Designing a minibinder for an antibiotic biosynthesis monooxygenase

The target is an antibiotic biosynthesis monooxygenase from Actinomycetes.

Target sequence: MADNAEPLVLINLFSMPKEVVDRFIDGWENSTAAAKDAKGFRGTRLHRSLDPDAEFPVVNIARWDSVEEWQEAVGRYFSAPAKGDRGPVSAKPGLYTVVHVTPDPRESAVHG

Starting binder: SKKLKERLKYMAELMKNYLHLLMQFIEAGEEAEKIYEELQKAADELKIDEIIEKAKELIEVLEKKGNEKAKYTIMRLKEIVEKFKELKAEM

Folding the sequences together gives this model.
């Protein structure tokens, strides 16, 4: 398992009022439909904060094989049907690469 | 009309967020960066005519520079121009 093979991640920080969180999460699958079949897309994990007062109550982490494949895919967001009123949700996306891995000691123990 | 304004807000926010990421991976140059800042301002103010105008100007400067790193940014800007033109025609 080589760290050079680790996909990059798109981390999207969502800000919204507390009362919007459940509805946003319930609608999430439809929001990611455009990316599902994109070349290089490795799936996504949507996270809810355990802090009810968090500035970013929801965070999404999507995995991509390469920046180029992500760049090619991003046009699908502009082709997707316009969504209705999302309420006061804002997003701060960013792309990141892995620069260090501390392995899970329970998984890295080959004979443990 | 309310739905069209909501669509404009959605499209402007989407453009801003993803163009920001795309621009980080190219060496756009000072002229292009200034036009991009103006495009961001037009998006913040929901000025659809200025969004279209500045996106076209950005395409022109990036194409003139011939920067291969900008090919996907140029492609997305062209799609953006067409999508905002379509929205404008409905308004």
């Amino acid at each position: 398992m080589a760290d050079n093979a680790e996909p990059l991640v798109l981390i999207n920080l969502f800000s919204m009022p507390k009362e919007v969180v459940d509805r946003f999460i319930d609608g999430w699958e439809n929001s990611t439909a455009a990316a599902k079949d994109a070349k290089g897309f490795r799936g996504t994990r949507l996270h809810r904060s355990l802090d009810p007062d968090a500035e970013f109550p929801v965070v999404n982490i999507a995995r991509w094989d390469s920046v180029e494949e992500w760049q090619e895919a991003v046009g699908r967001y502009f082709s997707a049907p316009a969504k209705g009123d999302r309420g006061p949700v804002s997003a701060k996306p960013g792309l990141y690469t892995v620069v260090h891995v501390t392995p899970d000691p329970r998984e890295s123990a080959v004979h443990g | 009309s309310k739905k069209l304004k909501e669509r404009l807000k959605y499209m402007a926010e989407l453009m801003k967020n993803y163009l920001h990421l795309l621009m980080q991976f190219i060496e756009a140059g000072e002229e292009a960066e200034k036009i991009y800042e103006e495009l961001q301002k037009a998006a913040d103010e929901l000025k659809i005519d200025e969004i279209i105008e500045k996106a076209k100007e950005l395409i022109e400067v990036l194409e003139k520079k011939g920067n291969e790193k900008a090919k996907y940014t140029i492609m997305r800007l062209k799609e953006i121009v067409e999508k905002f033109k379509e929205l404008k025609a409905e308004m």

Every structure and outcome here is a computed prediction, and none comes from an experiment.

What happens when the binder mutation Y18G removes a tyrosine side chain from helix 1?

Result: Predicted binding is reduced. Y18 lies against target W70, V74 and Y77, and with glycine the binder cannot be placed reliably. Lost packing and a floppier helix may both contribute. The start remains the incumbent, the best design so far.

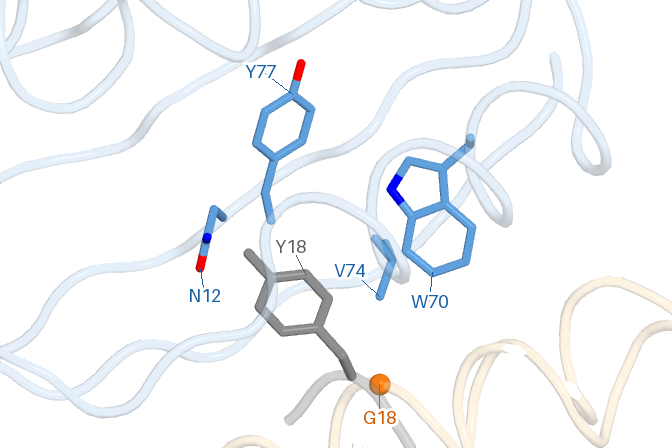
Y18G beside target W70, V74 and Y77, with the old side chain gray, the new residue orange and the target blue. The close-ups each come from a single predicted structure, whose polar contacts are dashed; the text counts only contacts that most of the models share.

How does L21W on helix 1 fare with R76K on helix 4?

Result: The modelled interface deteriorates. Originally L21 touches target W70, P93 and G94, while binder R76 meets target V74 and G75 and hydrogen-bonds to the target's E72 backbone. This variant has no dependable placement, and neither mutation can be blamed alone.

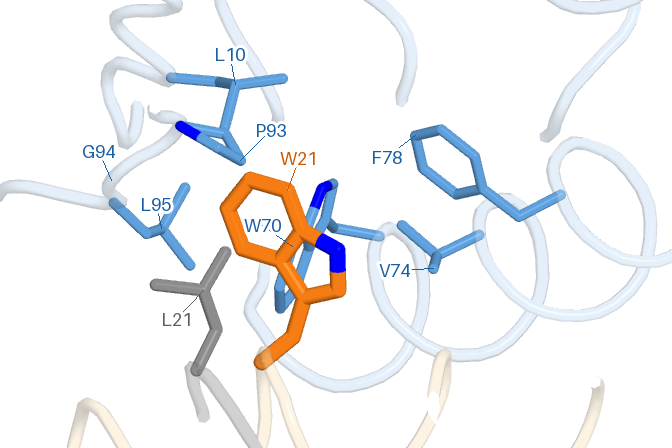
L21W among target W70, P93 and G94.

What about L21F by itself?

Result: The variant is less likely to bind, by the model. Leucine's fit against target W70, P93 and G94 gives way to an uncertain docking. Phenylalanine is also hydrophobic, so the trouble may be its larger, rigid ring.

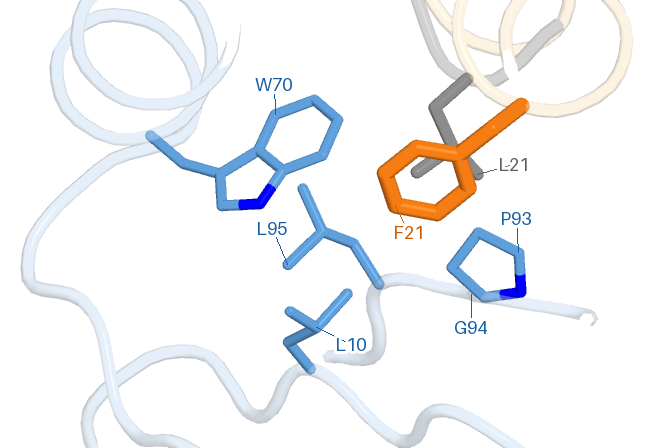
L21F beside target W70, P93 and G94.

What does M11E do on helix 1?

Result: Predicted binding is improved, and this variant becomes the incumbent. Methionine has no lasting target contact, whereas glutamate grazes target R86. Opposite charges may help, but the binder also shifts, ending a close approach between its acidic E6 and target D85, so the cause is uncertain.

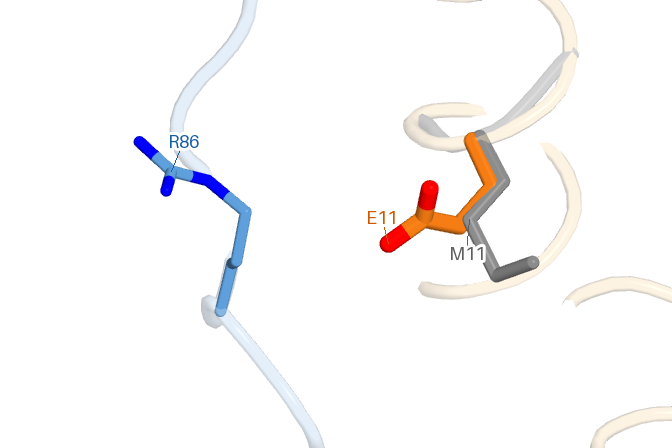
M11E near target R86, with the old binder overlaid on the new pose.

How does helix 4 respond to Y72R?

Result: The modelled interaction gets weaker. Tyrosine rests on target Q71, E72 and G75. In a shifted pose, arginine meets target E68 and Q71 and forms a salt bridge with target E72, which apparently fails to make up for the ring's packing.

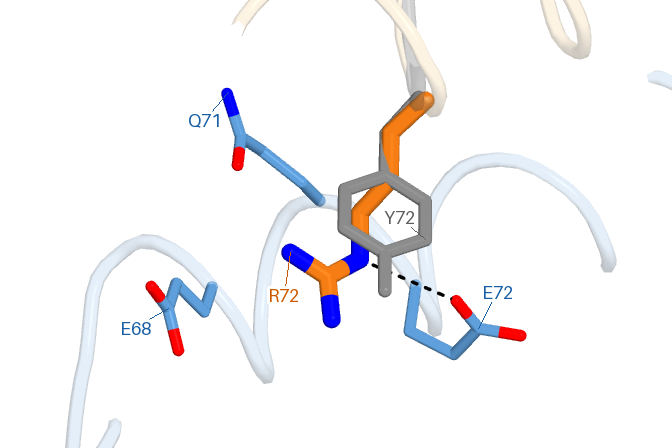
Y72R with target E68, Q71 and E72, the old binder overlaid on the new pose.

What follows from M75E, a turn further along?

Result: Predicted binding is essentially unchanged, so the incumbent stays. Methionine touches target G75, while glutamate finds no regular partner. The binder shifts and gains packing through its Y10 and Y18, which may offset the loss.

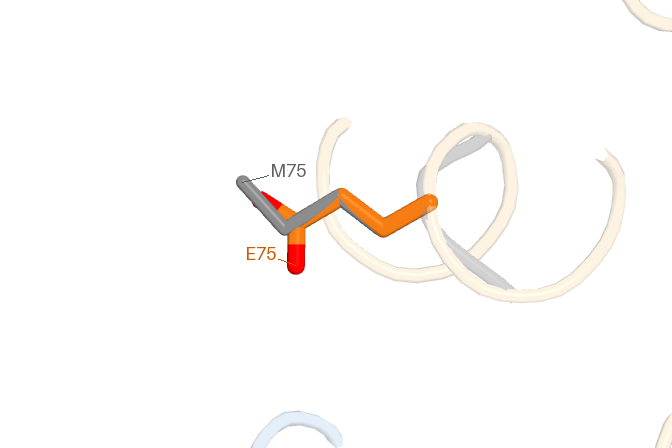
M75E, with the old binder overlaid on the new pose and no target residue near enough to draw.

And if R76F replaces a charge with a ring?

Result: The modelled interface improves greatly, and R76F joins M11E in the incumbent. The arginine, by now hydrogen-bonded to the backbone of target F78, gives way to a ring lying against target V74 and F78. These nonpolar side chains probably favor a partner that is easier to bury.

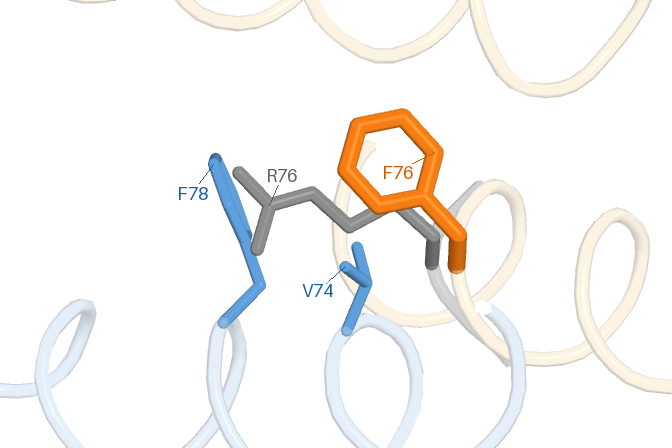
R76F beside target V74 and F78.

Does E79N on helix 4 make a difference?

Result: The modelled interaction stays about level, and the mutation is set aside. Glutamate only brushes target S79, while asparagine hydrogen-bonds to the backbone of target G75. Such a bond may merely replace one made with water.

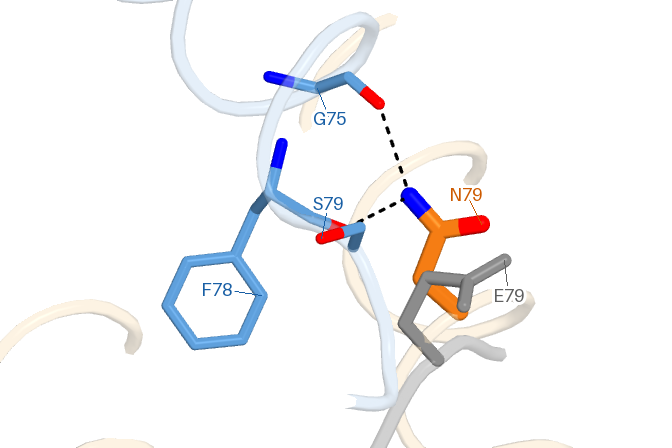
E79N near target G75, F78 and S79.

What comes of pairing Y10F and L14I on helix 1?

Result: Predicted binding hardly moves, and neither is kept. Either ring at position 10 touches target P88, while position 14 trades target R86 for F78 and S90. Both mutations are conservative, which may explain why the pair is tolerated.

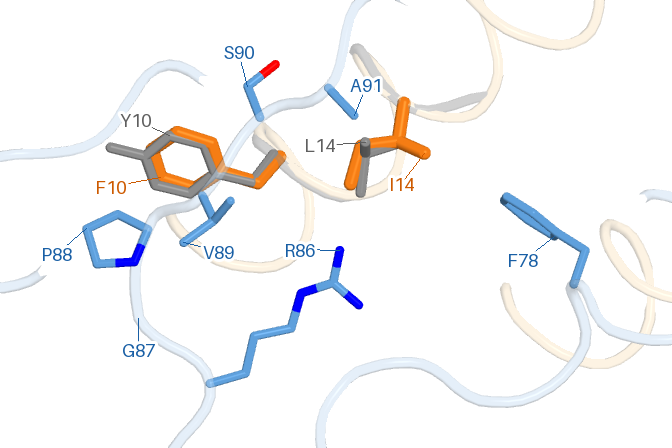
Y10F and L14I with target F78, R86, P88 and S90.

How does the incumbent take L21Y?

Result: The modelled interaction gets much weaker. Leucine contacts target W70, P93, G94 and L95. Tyrosine loses P93 from that set, and neighboring binder L22 loses target W70, suggesting that the ring disturbs the local fit.

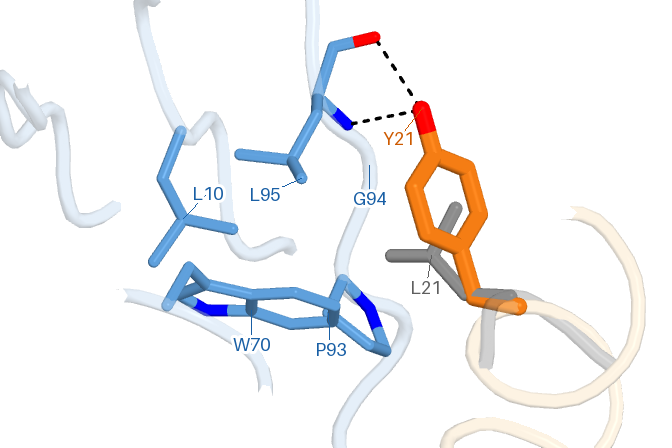
L21Y among target W70, P93, G94 and L95.

What if N17Q and M75V come together?

Result: Predicted binding is sharply reduced. Glutamine keeps asparagine's hydrogen bond to the target A91 backbone but leans on target A91 and P93 instead of K92. Valine loses methionine's contacts with target G75 and R76, and binder Y18 loses a hydrogen bond to target N12. The earlier tolerance of M75E casts suspicion on the longer glutamine, though neither mutation is tested alone.

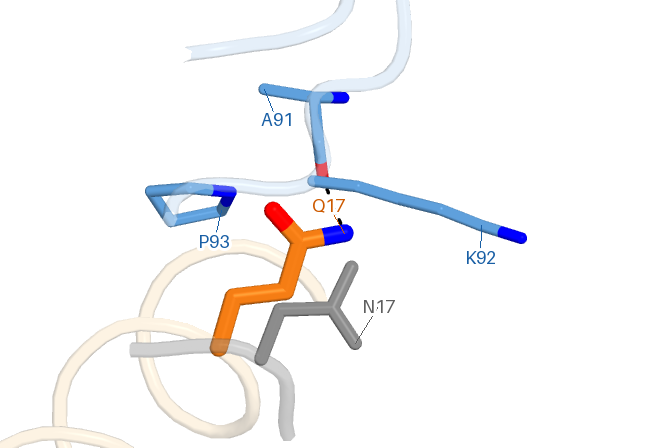
N17Q beside target A91, K92 and P93.

Where do L21R and K83E leave the design?

Result: It is about as likely to bind, by the model, and the incumbent stands. Arginine still touches target W70 and P93 and hydrogen-bonds to the latter's backbone, so its flexible stem may stand in for leucine. On helix 4, position 83 trades target A82 for P81 and no longer holds a positive charge near target R86. Either mutation could mask the other's effect.

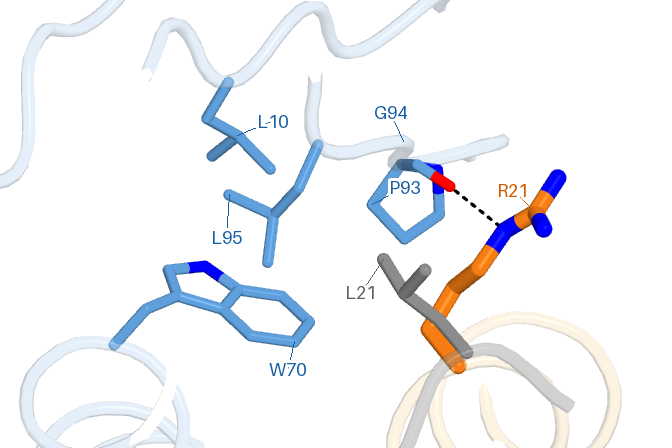
L21R beside target W70 and P93.

What does L21W do alone in this incumbent?

Result: The modelled interface deteriorates. Tryptophan retains leucine's partners and adds hydrogen bonds with target Q71 and P93, but binder L22 loses target W70 and binder F25 loses target L95. The large ring seems to fit at its neighbors' expense.

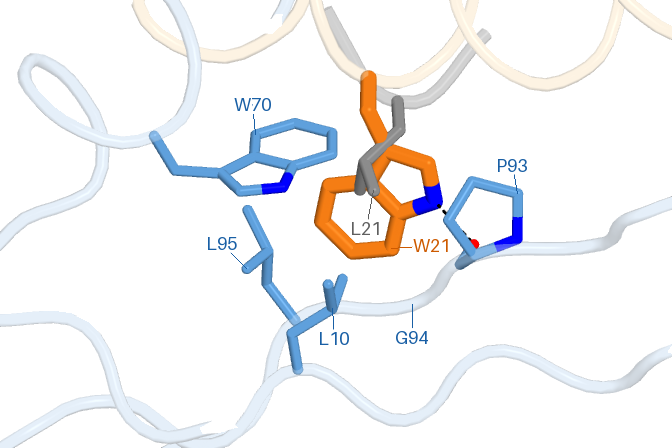
L21W among target W70, P93, G94 and L95.

How about F25V with K83Q?

Result: Predicted binding is reduced. F25, on helix 1, spans target V67 and L95, whereas valine meets target V67 and Q71. Glutamine gives up lysine's hydrogen bond to the target A82 backbone and only skims target F78 and R86. Lost hydrophobic reach is a plausible cause, but the two effects are not separated.

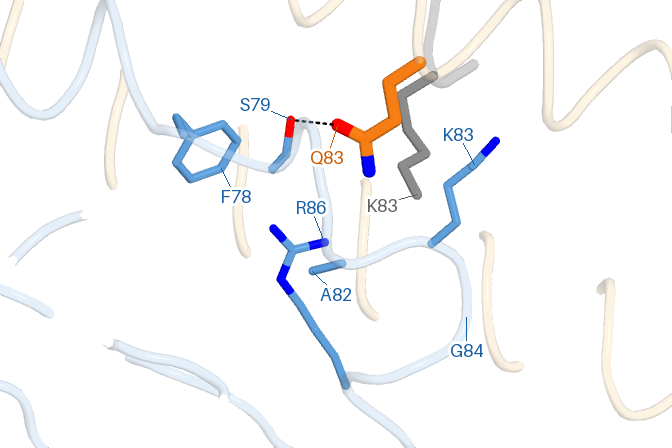
K83Q near target F78, A82 and R86.

What is the effect of Y18A?

Result: This variant is less likely to bind, by the model. Tyrosine hydrogen-bonds to target N12 and nestles against target W70, V74 and P93. Alanine scarcely reaches that W70 and V74, and the binder shifts. Since alanine favors helices, the missing side chain probably explains this loss and at least part of the one with glycine.

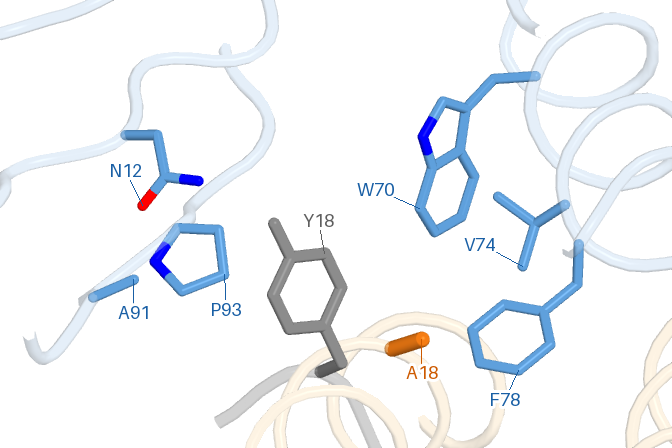
Y18A near target N12, W70 and V74, with the old binder overlaid on the new pose.

What do E79Y and K83A do together?

Result: The modelled interaction gets stronger, and both enter the incumbent. Where glutamate hardly reaches target S79, tyrosine lies against target F78 and hydrogen-bonds to target R86. Alanine gives up lysine's contact with target A82 but removes a like charge near target R86. Added packing, less repulsion or both could be responsible.

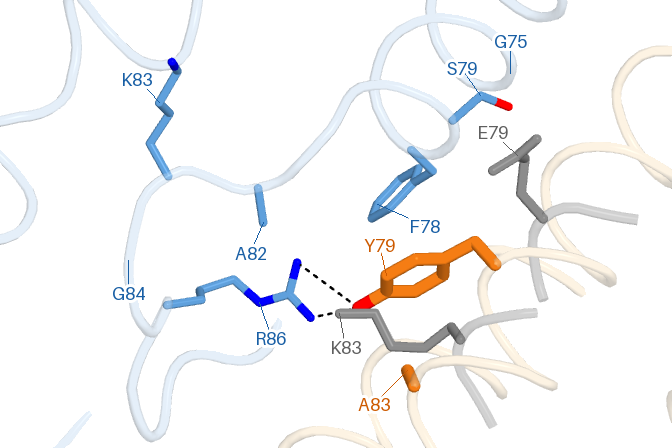
E79Y and K83A with target F78, A82 and R86.

Does L19F on helix 1 change anything?

Result: Predicted binding is reduced. Neither side chain makes lasting contact with the target, so the contacts do not explain the loss.

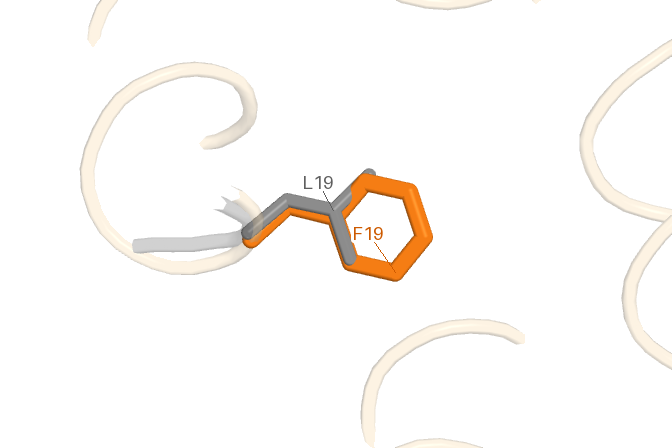
L19F, with no target residue near enough to draw.

What happens when E13K reverses a charge on helix 1?

Result: The modelled interaction is much the same, and the incumbent is retained. Both side chains rest against target S90, an uncharged partner that seems indifferent to the reversal.

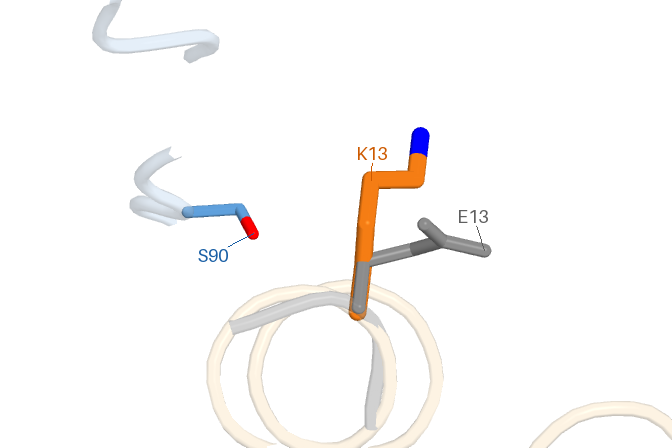
E13K beside target S90.

The best design overall carries M11E, R76F, E79Y and K83A. Its interface is modelled with confidence, and its predicted binding is greatly improved over the start.

Final binder: SKKLKERLKYEAELMKNYLHLLMQFIEAGEEAEKIYEELQKAADELKIDEIIEKAKELIEVLEKKGNEKAKYTIMFLKYIVEAFKELKAEM

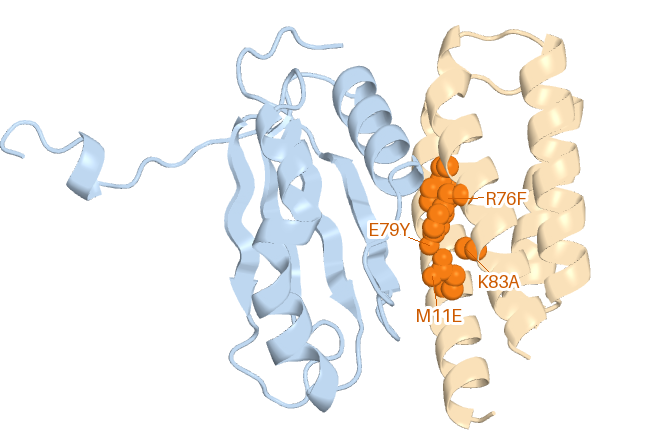
The final complex, with the target pale blue, the binder pale orange and side chains that differ from the start as orange spheres.

What, then, does this target want? On binder helix 1, the predictions favor tyrosine at 18, reaching target W70 and N12, and leucine at 21, fitted against target W70 and P93 through L95. Binder L22 and F25 extend this hydrophobic face, and N17 bonds to the target backbone, although 17 and 25 are changed only in paired mutations. Glutamate is favored at 11, where it ends up in a salt bridge with target R86.

On binder helix 4, the predictions favor aromatic side chains: tyrosine at 72 against target Q71 and E72, phenylalanine at 76 against target F78, and tyrosine at 79, together with alanine at 83, near target F78 and R86. They disfavor small residues at 18, aromatic rings at 19 or 21, arginine at 72, and the pairs N17Q with M75V and F25V with K83Q.